The target was cytochrome c6 from Rhodobacterales.

Target sequence: MRGLLLAFILAAPPSFADHLFEDRDIATGAALYAENCAACHGAELQGQPDWRTPGTDGVLPAPPHDVTGHTWHHDTPMLMAYTLDGGQATLEARGVTGFKSGMPAFRDTLSEDDVLDILAYIRASWPVEAQNVQRQRTHGAD

Starting antibody Fv, numbered sequentially along each chain: VH: QVQLVQSGAEVKKPGASVKVSCKAFGYDFTRYRIHWVRQAPGQGLEWVGWISPKDGRTNYAQKFQGRVTMTRDTSISTAYMELSRLRSDDTAVYYCARLGVTTGALAIWGQGTMVTVSS VL: DIQMTQSPSSVSASVGDRVTIACRASESVKRAFNWYQQRPGKAPQLLIYAASNLASGVPSRFSGSGSGTDFTLTINSLQPEDFATYYCQQKLAGRMTFGGGTKLEIK

Modelled complex:
């Protein structure tokens, strides 16, 4: 006796390109991430253990850059500033007080193009839904 | 296999310049920075700086600002470090090094180039 | 640039001993921190990356710990091949600084 098995094909959600990351060099982004980011944010983008709990100095450990973190919640200009100018300066420039950031400034060693390649690498690790949310944060919903 | 091969030993007089080469094999030379690290006889390691072969950008340790120039020739996959106004305390082995992909640390080293500065 | 202070500058130990080497950064380097081993006449070799991860082929008798400013390298049950010089290194924000080194000598 043979039953008929119907395969259920799930359509992936539509993917919308973000022109800021079109033609970015993801392989170079991976190398730059390994050199500059992975020691703190994890070689697998997983962040530090207990990253939601401030240390004794009041500073949060490095968060994940994968979908379990909050990186995809921010627009690209904010992510660029956070990386190039450091977390503390970026928060202060946006009127945030009373928060301590441990994210250092990379402007002396990473160019804007380098950071875009790194962000392209990070974004490639996310489900399409998270990529679309981050794109909309940058460009607005349309 | 990934490999860095450096130029041979050099003997220089004080006030001269030296240019050490580092030829890369087995990978896309433009993708990874080349770091330079020196070691005086009986002394520790000292980071000199890096060059990005993709665009030629450099970053130098403060001690070497104004005396070191790093360049590259992507057509022959070779990085260079030039140190000017040599002093006797610049006598050292000069290494080039590249990051390891999984570690993000200096896992791949050239064999070193001895530079001797003597009158 | 960030200063890295390594201690002791040398240590004498016997095969089978446990040795601990310390390194202090002048400011927090988070986990952007590595250890290297250098045998006489050879280029340095990566030993530990991201403060605590063993590089490929490194025996489990080596371990690294620490975060921020204070780091340690521990070698359990020293072997003859472990008599070498050890260097700490920070690489925060794309710049590097080495410690002064610790020479591990046979007693």
């Amino acid at each position: 006796m043979r039953g008929l098995l119907l395969a259920f094909i799930l359509a992936a959600p539509p993917s919308f390109a973000d022109h800021l990351f079109e033609d970015r060099d993801i392989a170079t982004g991976a190398a730059l991430y390994a050199e500059n980011c992975a020691a703190c944010h994890g070689a697998e983008l997983q962040g530090q253990p207990d990253w939601r709990t401030p240390g004794t100095d009041g500073v949060l450990p490095a968060p994940p850059h994968d979908v379990t973190g909050h990186t995809w919640h921010h627009d690209t200009p904010m992510l660029m500033a956070y990386t190039l100018d450091g977390g503390q300066a970026t928060l202060e420039a946006r009127g945030v007080t009373g928060f301590k950031s441990g994210m250092p400034a990379f402007r002396d060693t990473l160019s804007e193009d380098d950071v875009l390649d790194i962000l392209a690498y990070i974004r490639a690790s996310w489900p399409v839904e998270a990529q679309n949310v981050q794109r909309q944060r940058t460009h607005g919903a349309d | 296999q990934v490999q860095l091969v450096q130029s041979g030993a050099e003997v220089k007089k004080p006030g001269a310049s030296v240019k050490v080469s580092c030829k890369a094999f087995g990978y896309d030379f433009t993708r990874y920075r080349i770091h330079w690290v020196r070691q005086a006889p009986g002394q520790g390691l000292e980071w000199v700086g890096w060059i990005s072969p993709k665009d030629g950008r450099t970053n130098y340790a403060q001690k070497f600002q104004g005396r070191v120039t790093m360049t590259r020739d992507t057509s022959i996959s070779t990085a260079y470090m030039e140190l000017s106004r040599l002093r006797s305390d610049d006598t050292a082995v000069y290494y080039c090094a590249r990051l390891g992909v999984t570690t993000g640390a200096l896992a791949i080293w050239g064999q070193g180039t001895m530079v001797t500065v003597s009158s | 640039d960030i200063q890295m202070t390594q201690s002791p500058s040398s240590v004498s130990a016997s095969v089978g001993d446990r040795v601990t080497i310390a390194c202090r950064a002048s400011e927090s380097v988070k986990r952007a921190f590595n250890w290297y081993q250098q045998r006489p006449g050879k280029a340095p070799q990566l030993l530990i990356y991201a403060a605590s991860n063993l590089a490929s082929g490194v025996p489990s008798r080596f371990s690294g710990s620490g975060s921020g400013t204070d780091f340690t390298l521990t070698i359990n049950s020293l072997q003859p091949e472990d008599f070498a010089t050890y260097y700490c290194q920070q690489k925060l924000a794309g710049r590097m600084t080495f410690g002064g080194g610790t020479k591990l000598e046979i007693k």

Nothing was measured in a laboratory: every structure and outcome below came from a computational prediction.

## Step 1: VH G104S

The mutation VH G104S, in CDR-H3, greatly reduced predicted binding. The glycine had only grazed A34 and E35 on a target helix, and with serine the model found no reliable placement for the antibody. Glycine fits spaces and backbone conformations that other residues cannot, so even a small side chain may have been too much here. The starting design remained the incumbent.

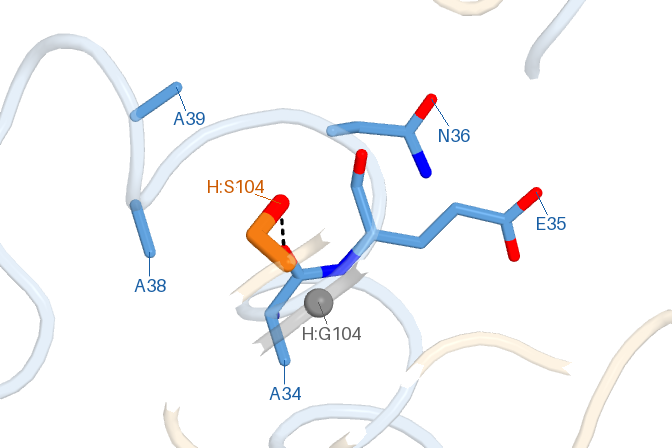
VH G104S near target A34, E35 and A38, with the old residue in gray, the new in orange and the target's residues in blue. Dashes in these pictures mark polar contacts in a single prediction; a bond that most other predictions lack is treated as absent in the text.

## Step 2: VH R31T/R33N

With VH R31T/R33N in CDR-H1, computed binding went up sharply. VH R31 had rested against target A27, whereas threonine lightly brushed target A27, T28 and A31. VH R33 had formed a salt bridge with target D114 and a hydrogen bond to the backbone of target T109; asparagine lost both and just reached target E35.

These thinner contacts did not explain the gain, and the step could not apportion it between the mutations. Both were carried forward in the new incumbent.

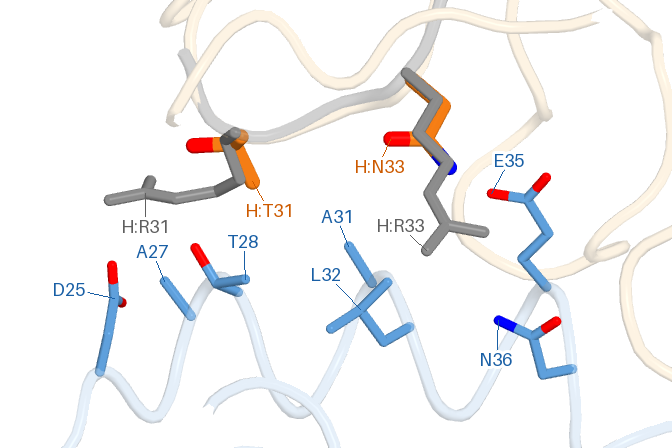
VH R31T/R33N with target residues including A27, T28, A31 and E35.

## Step 3: VH R57T

VH R57T, in CDR-H2, was predicted to be very harmful and was discarded. The arginine had lain against target S111, donated a hydrogen bond to the target's T109 backbone and paired with its D114. The variant gave no trustworthy complex. Threonine, short and uncharged, presumably could neither span that distance nor complement the carboxylate.

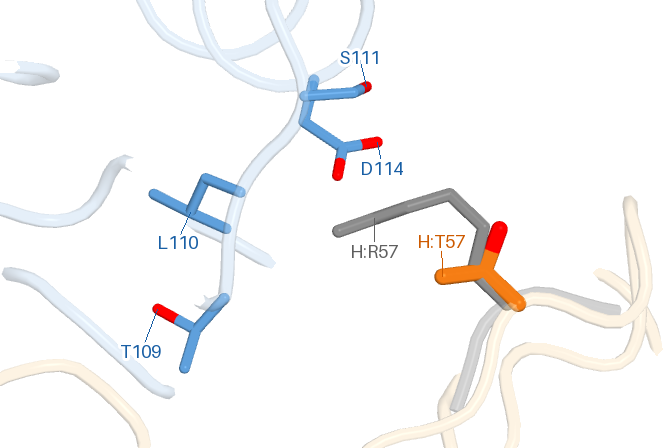
VH R57T, laid onto the earlier design's pose, beside target T109, S111 and D114.

## Step 4: VH G104L

By the model, VH G104L made the antibody far less likely to bind. The glycine's glancing contact with target A34 and E35 gave way to an uncertain binding arrangement, and the incumbent stood. Since a small polar residue and a larger hydrophobic one had both fared badly, the likely constraint was space or backbone shape rather than polarity.

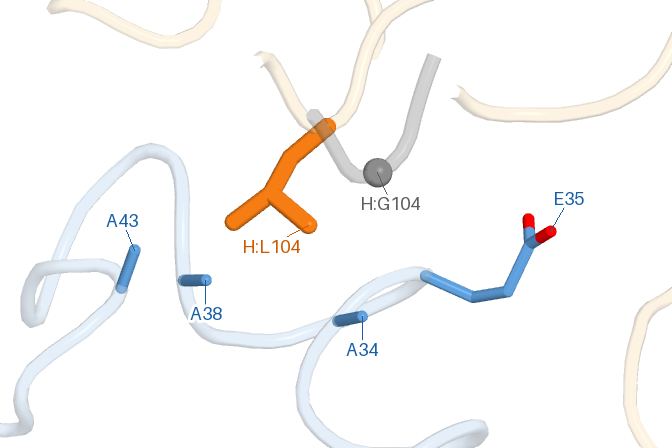
VH G104L near target A34, E35, A38 and A43.

## Step 5: VH N33D

Computed binding dropped steeply with VH N33D, so the asparagine was retained. It had made marginal contact with target E35, while the aspartate variant could not be placed with confidence. The two side chains are almost the same size, which pointed to charge: a carboxylate here was probably repelled by target E35.

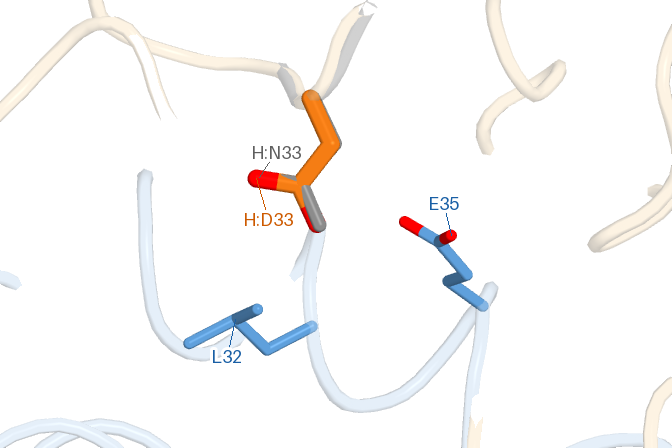
VH N33D, superimposed on the earlier design's pose, with target L32 and E35.

## Step 6: VH T31P/VL G94L

The pair VH T31P/VL G94L strongly reduced predicted binding and was not kept. VH T31 had skimmed target A27, T28 and A31, and VL G94, in CDR-L3, had skimmed target N36, F106 and T109. No dependable structure emerged for the variant. Proline might have distorted CDR-H1, or leucine might have crowded a space suited to glycine, but their effects could not be separated.

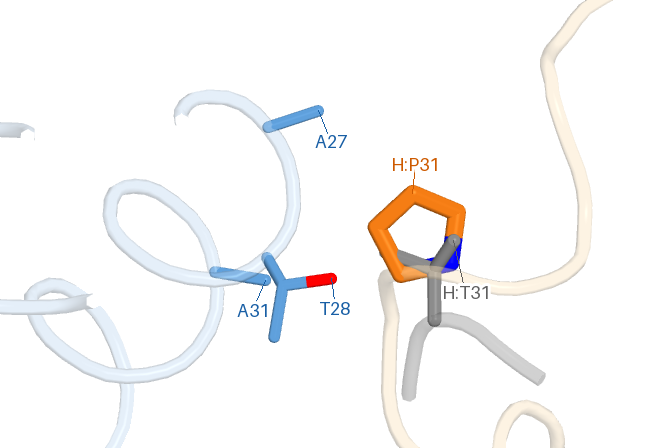
VH T31P beside target A27, T28 and A31.

## Step 7: VL L92I

VL L92I, in CDR-L3, was predicted to be highly harmful. The leucine had packed against target P104, and with isoleucine the model no longer settled on a binding mode. Isoleucine is similarly hydrophobic but branches closer to the backbone, so the fit against the proline ring may have depended on shape. Leucine stayed.

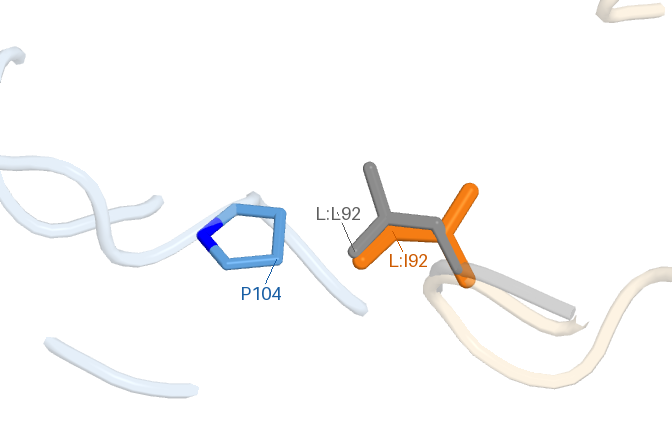
VL L92I next to target P104.

## Step 8: VH V101Y/VL R31S

Combining VH V101Y/VL R31S sent computed binding far down, leaving the incumbent in place. VH V101, in CDR-H3, had scarcely met target A34, whereas VL R31, in CDR-L1, had both leaned on target Q48 and hydrogen-bonded to it. The variant's placement was too uncertain to yield contacts. The bulk of tyrosine, the short reach of serine or both could have been responsible.

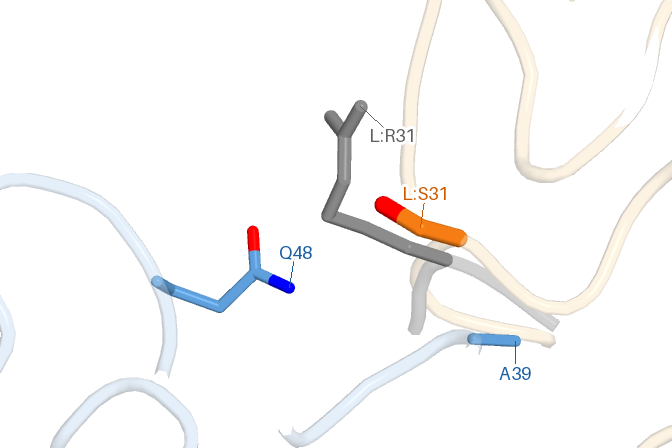
VL R31S with target A39 and Q48.

## Step 9: VH T102E

VH T102E, in CDR-H3, improved predicted binding and became part of the incumbent. The threonine had brushed target A43, while the glutamate made no persistent contact with the target. The contacts therefore did not account for the gain, although an indirect effect on the loop was possible.

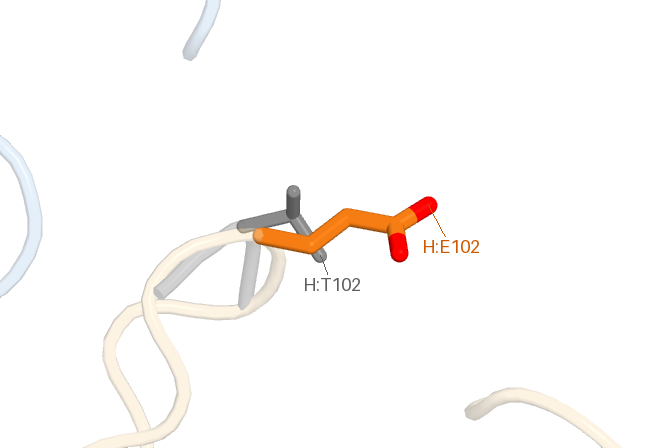
VH T102E, with no target residue close enough to be drawn.

## Step 10: VH Y32N

With VH Y32N in CDR-H1, the model judged binding much less likely, and the tyrosine was kept. It had packed against target A31, which asparagine hardly reached. The neighbouring VH T31 also lost the packing against target A27 that it had in the incumbent, although VH N33 gained a hydrogen bond to target E35. That bond apparently could not make up for poorer coverage of the helix's alanines, a small nonpolar surface well suited to an aromatic ring.

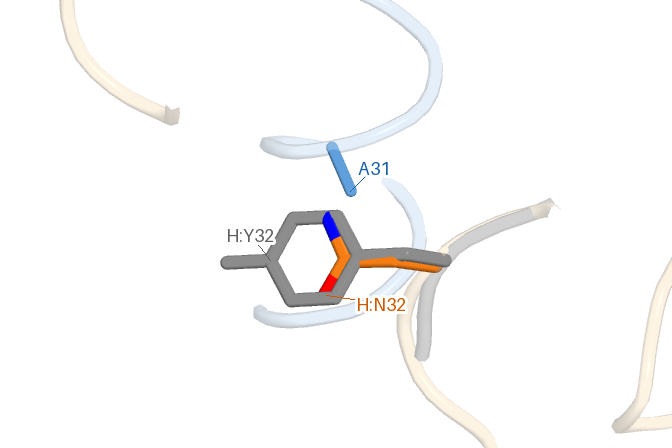
VH Y32N beside target A31.

## Step 11: VL K30Y/A50L

Predicted binding was severely reduced by VL K30Y/A50L, and neither mutation was retained. VL K30, in CDR-L1, had lain against target C40 and G102, and VL A50, in CDR-L2, against target A39. The variant produced no convincing complex. Both mutations added bulk where the surfaces already met, so crowding at either site was plausible.

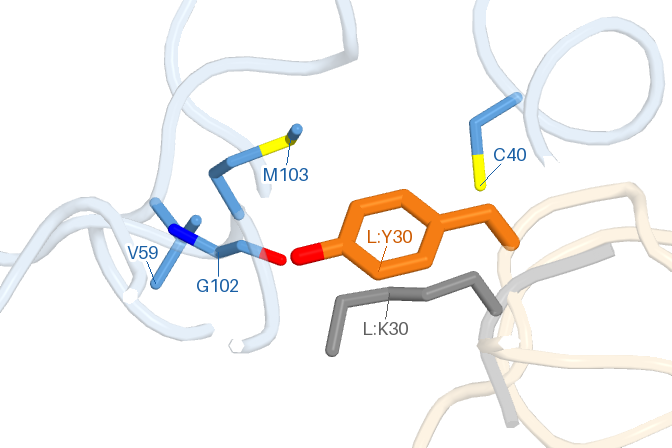
VL K30Y with target C40, V59, G102 and M103.

## Step 12: VH N33R

VH N33R, a return to the starting residue, was predicted to be helpful and gave a new incumbent. Asparagine had only grazed target L32 and E35. Arginine packed against target L32 and recovered the hydrogen bond to the target's T109 backbone and the salt bridge with its D114, although VL R95 lost its packing against target T109.

A long, positive side chain seemed to suit this acidic site. The result also suggested that the gain in step 2 had come from VH R31T, though that mutation was never tested alone.

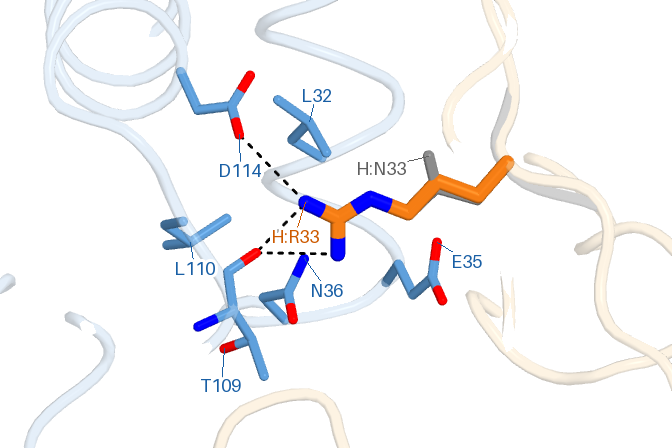
VH N33R among target L32, E35, T109 and D114.

## Step 13: VH D28T

VH D28T left predicted binding essentially unchanged. Neither residue made lasting contact with the target from this CDR-H1 position, which probably explained why removing the charge mattered so little. The incumbent kept its aspartate.

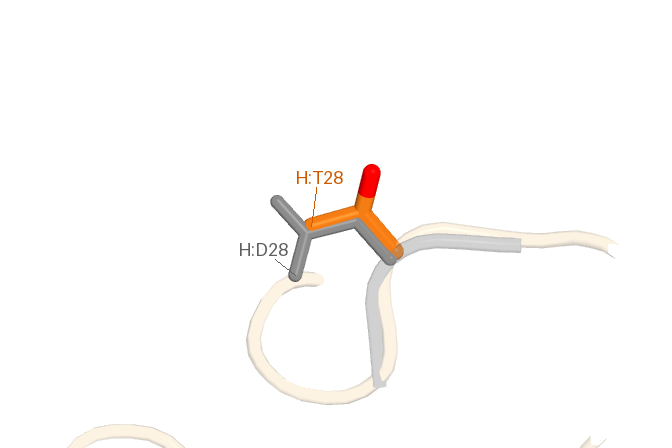
VH D28T, with no target residue near enough to appear.

## Step 14: VH R33D

On introducing VH R33D, computed binding fell heavily, and the arginine was retained. It had engaged target L32, T109 and D114, whereas the aspartate variant again lacked a reliable placement. Reversing the charge presumably replaced attraction with repulsion near target E35 and D114. At this position the predictions thus ranked arginine above asparagine, and aspartate far below both.

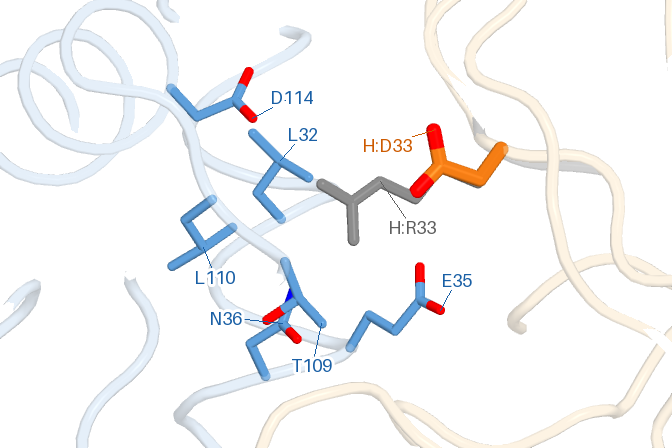
VH R33D, overlaid on the earlier design's pose, with target L32, E35, T109 and D114.

## Step 15: VL K30N

VL K30N was predicted to be harmless, but it brought no clear gain and was not adopted. Lysine had rested on target C40 and G102, and asparagine kept only the C40 contact. Neither the positive charge nor the contact with target G102 therefore appeared essential.

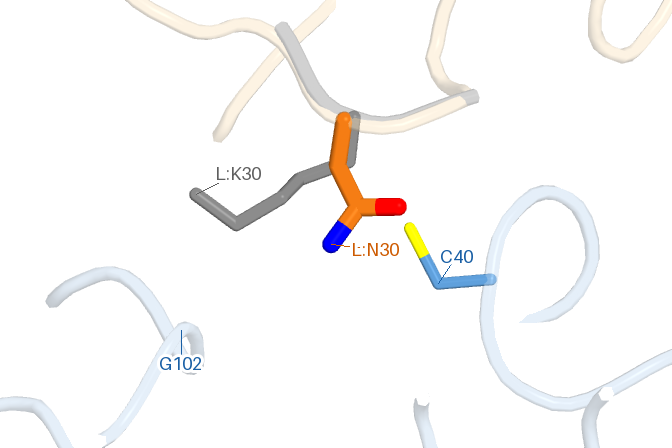
VL K30N beside target C40 and G102.

## What the predictions favored

The best design was the incumbent from step 12. It differed from the start by VH R31T/T102E and had a confidently modelled interface, with greatly improved predicted binding.

Final Fv: VH: QVQLVQSGAEVKKPGASVKVSCKAFGYDFTTYRIHWVRQAPGQGLEWVGWISPKDGRTNYAQKFQGRVTMTRDTSISTAYMELSRLRSDDTAVYYCARLGVETGALAIWGQGTMVTVSS VL: DIQMTQSPSSVSASVGDRVTIACRASESVKRAFNWYQQRPGKAPQLLIYAASNLASGVPSRFSGSGSGTDFTLTINSLQPEDFATYYCQQKLAGRMTFGGGTKLEIK

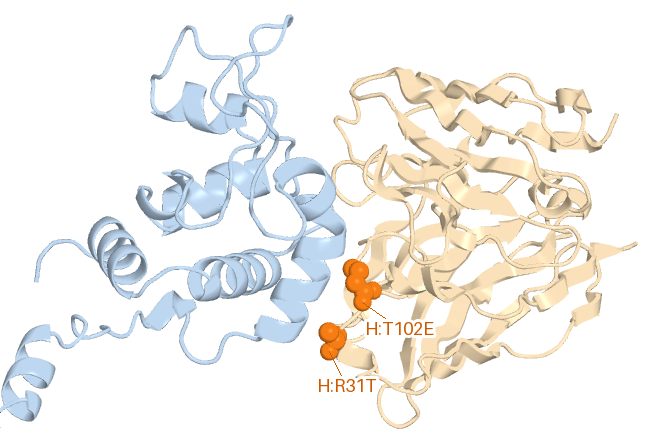
The whole final complex, with the target in pale blue, the binder in pale orange and the side chains changed by VH R31T/T102E as orange spheres.

The predictions favored long, positive side chains facing the target's acidic residues. VH R33 and VH R57 both paired with target D114, and each outranked the shorter residues tried in its place. VH K54 formed salt bridges with target D25 and D117, while hydrogen bonds linked VH H35 and VL K91 to target E35, VH N59 to target D108 and VL R31 to target Q48, although none of these was tested individually.

Nonpolar contacts appeared to depend on shape, with tyrosine preferred at VH 32 against target A31 and leucine at VL 92 against target P104. Glycine was favored at VH 104, beside the target helix. The best design also carried threonine at VH 31 and glutamate at VH 102, for reasons the contacts left open, while VH 28 and VL 30 each tolerated a small, neutral polar residue.

The predictions argued against placing a negative charge at VH 33, shortening VH R57 or VH Y32, adding a side chain at VH 104, or exchanging VL L92 for a β-branched residue, even one as similar as isoleucine.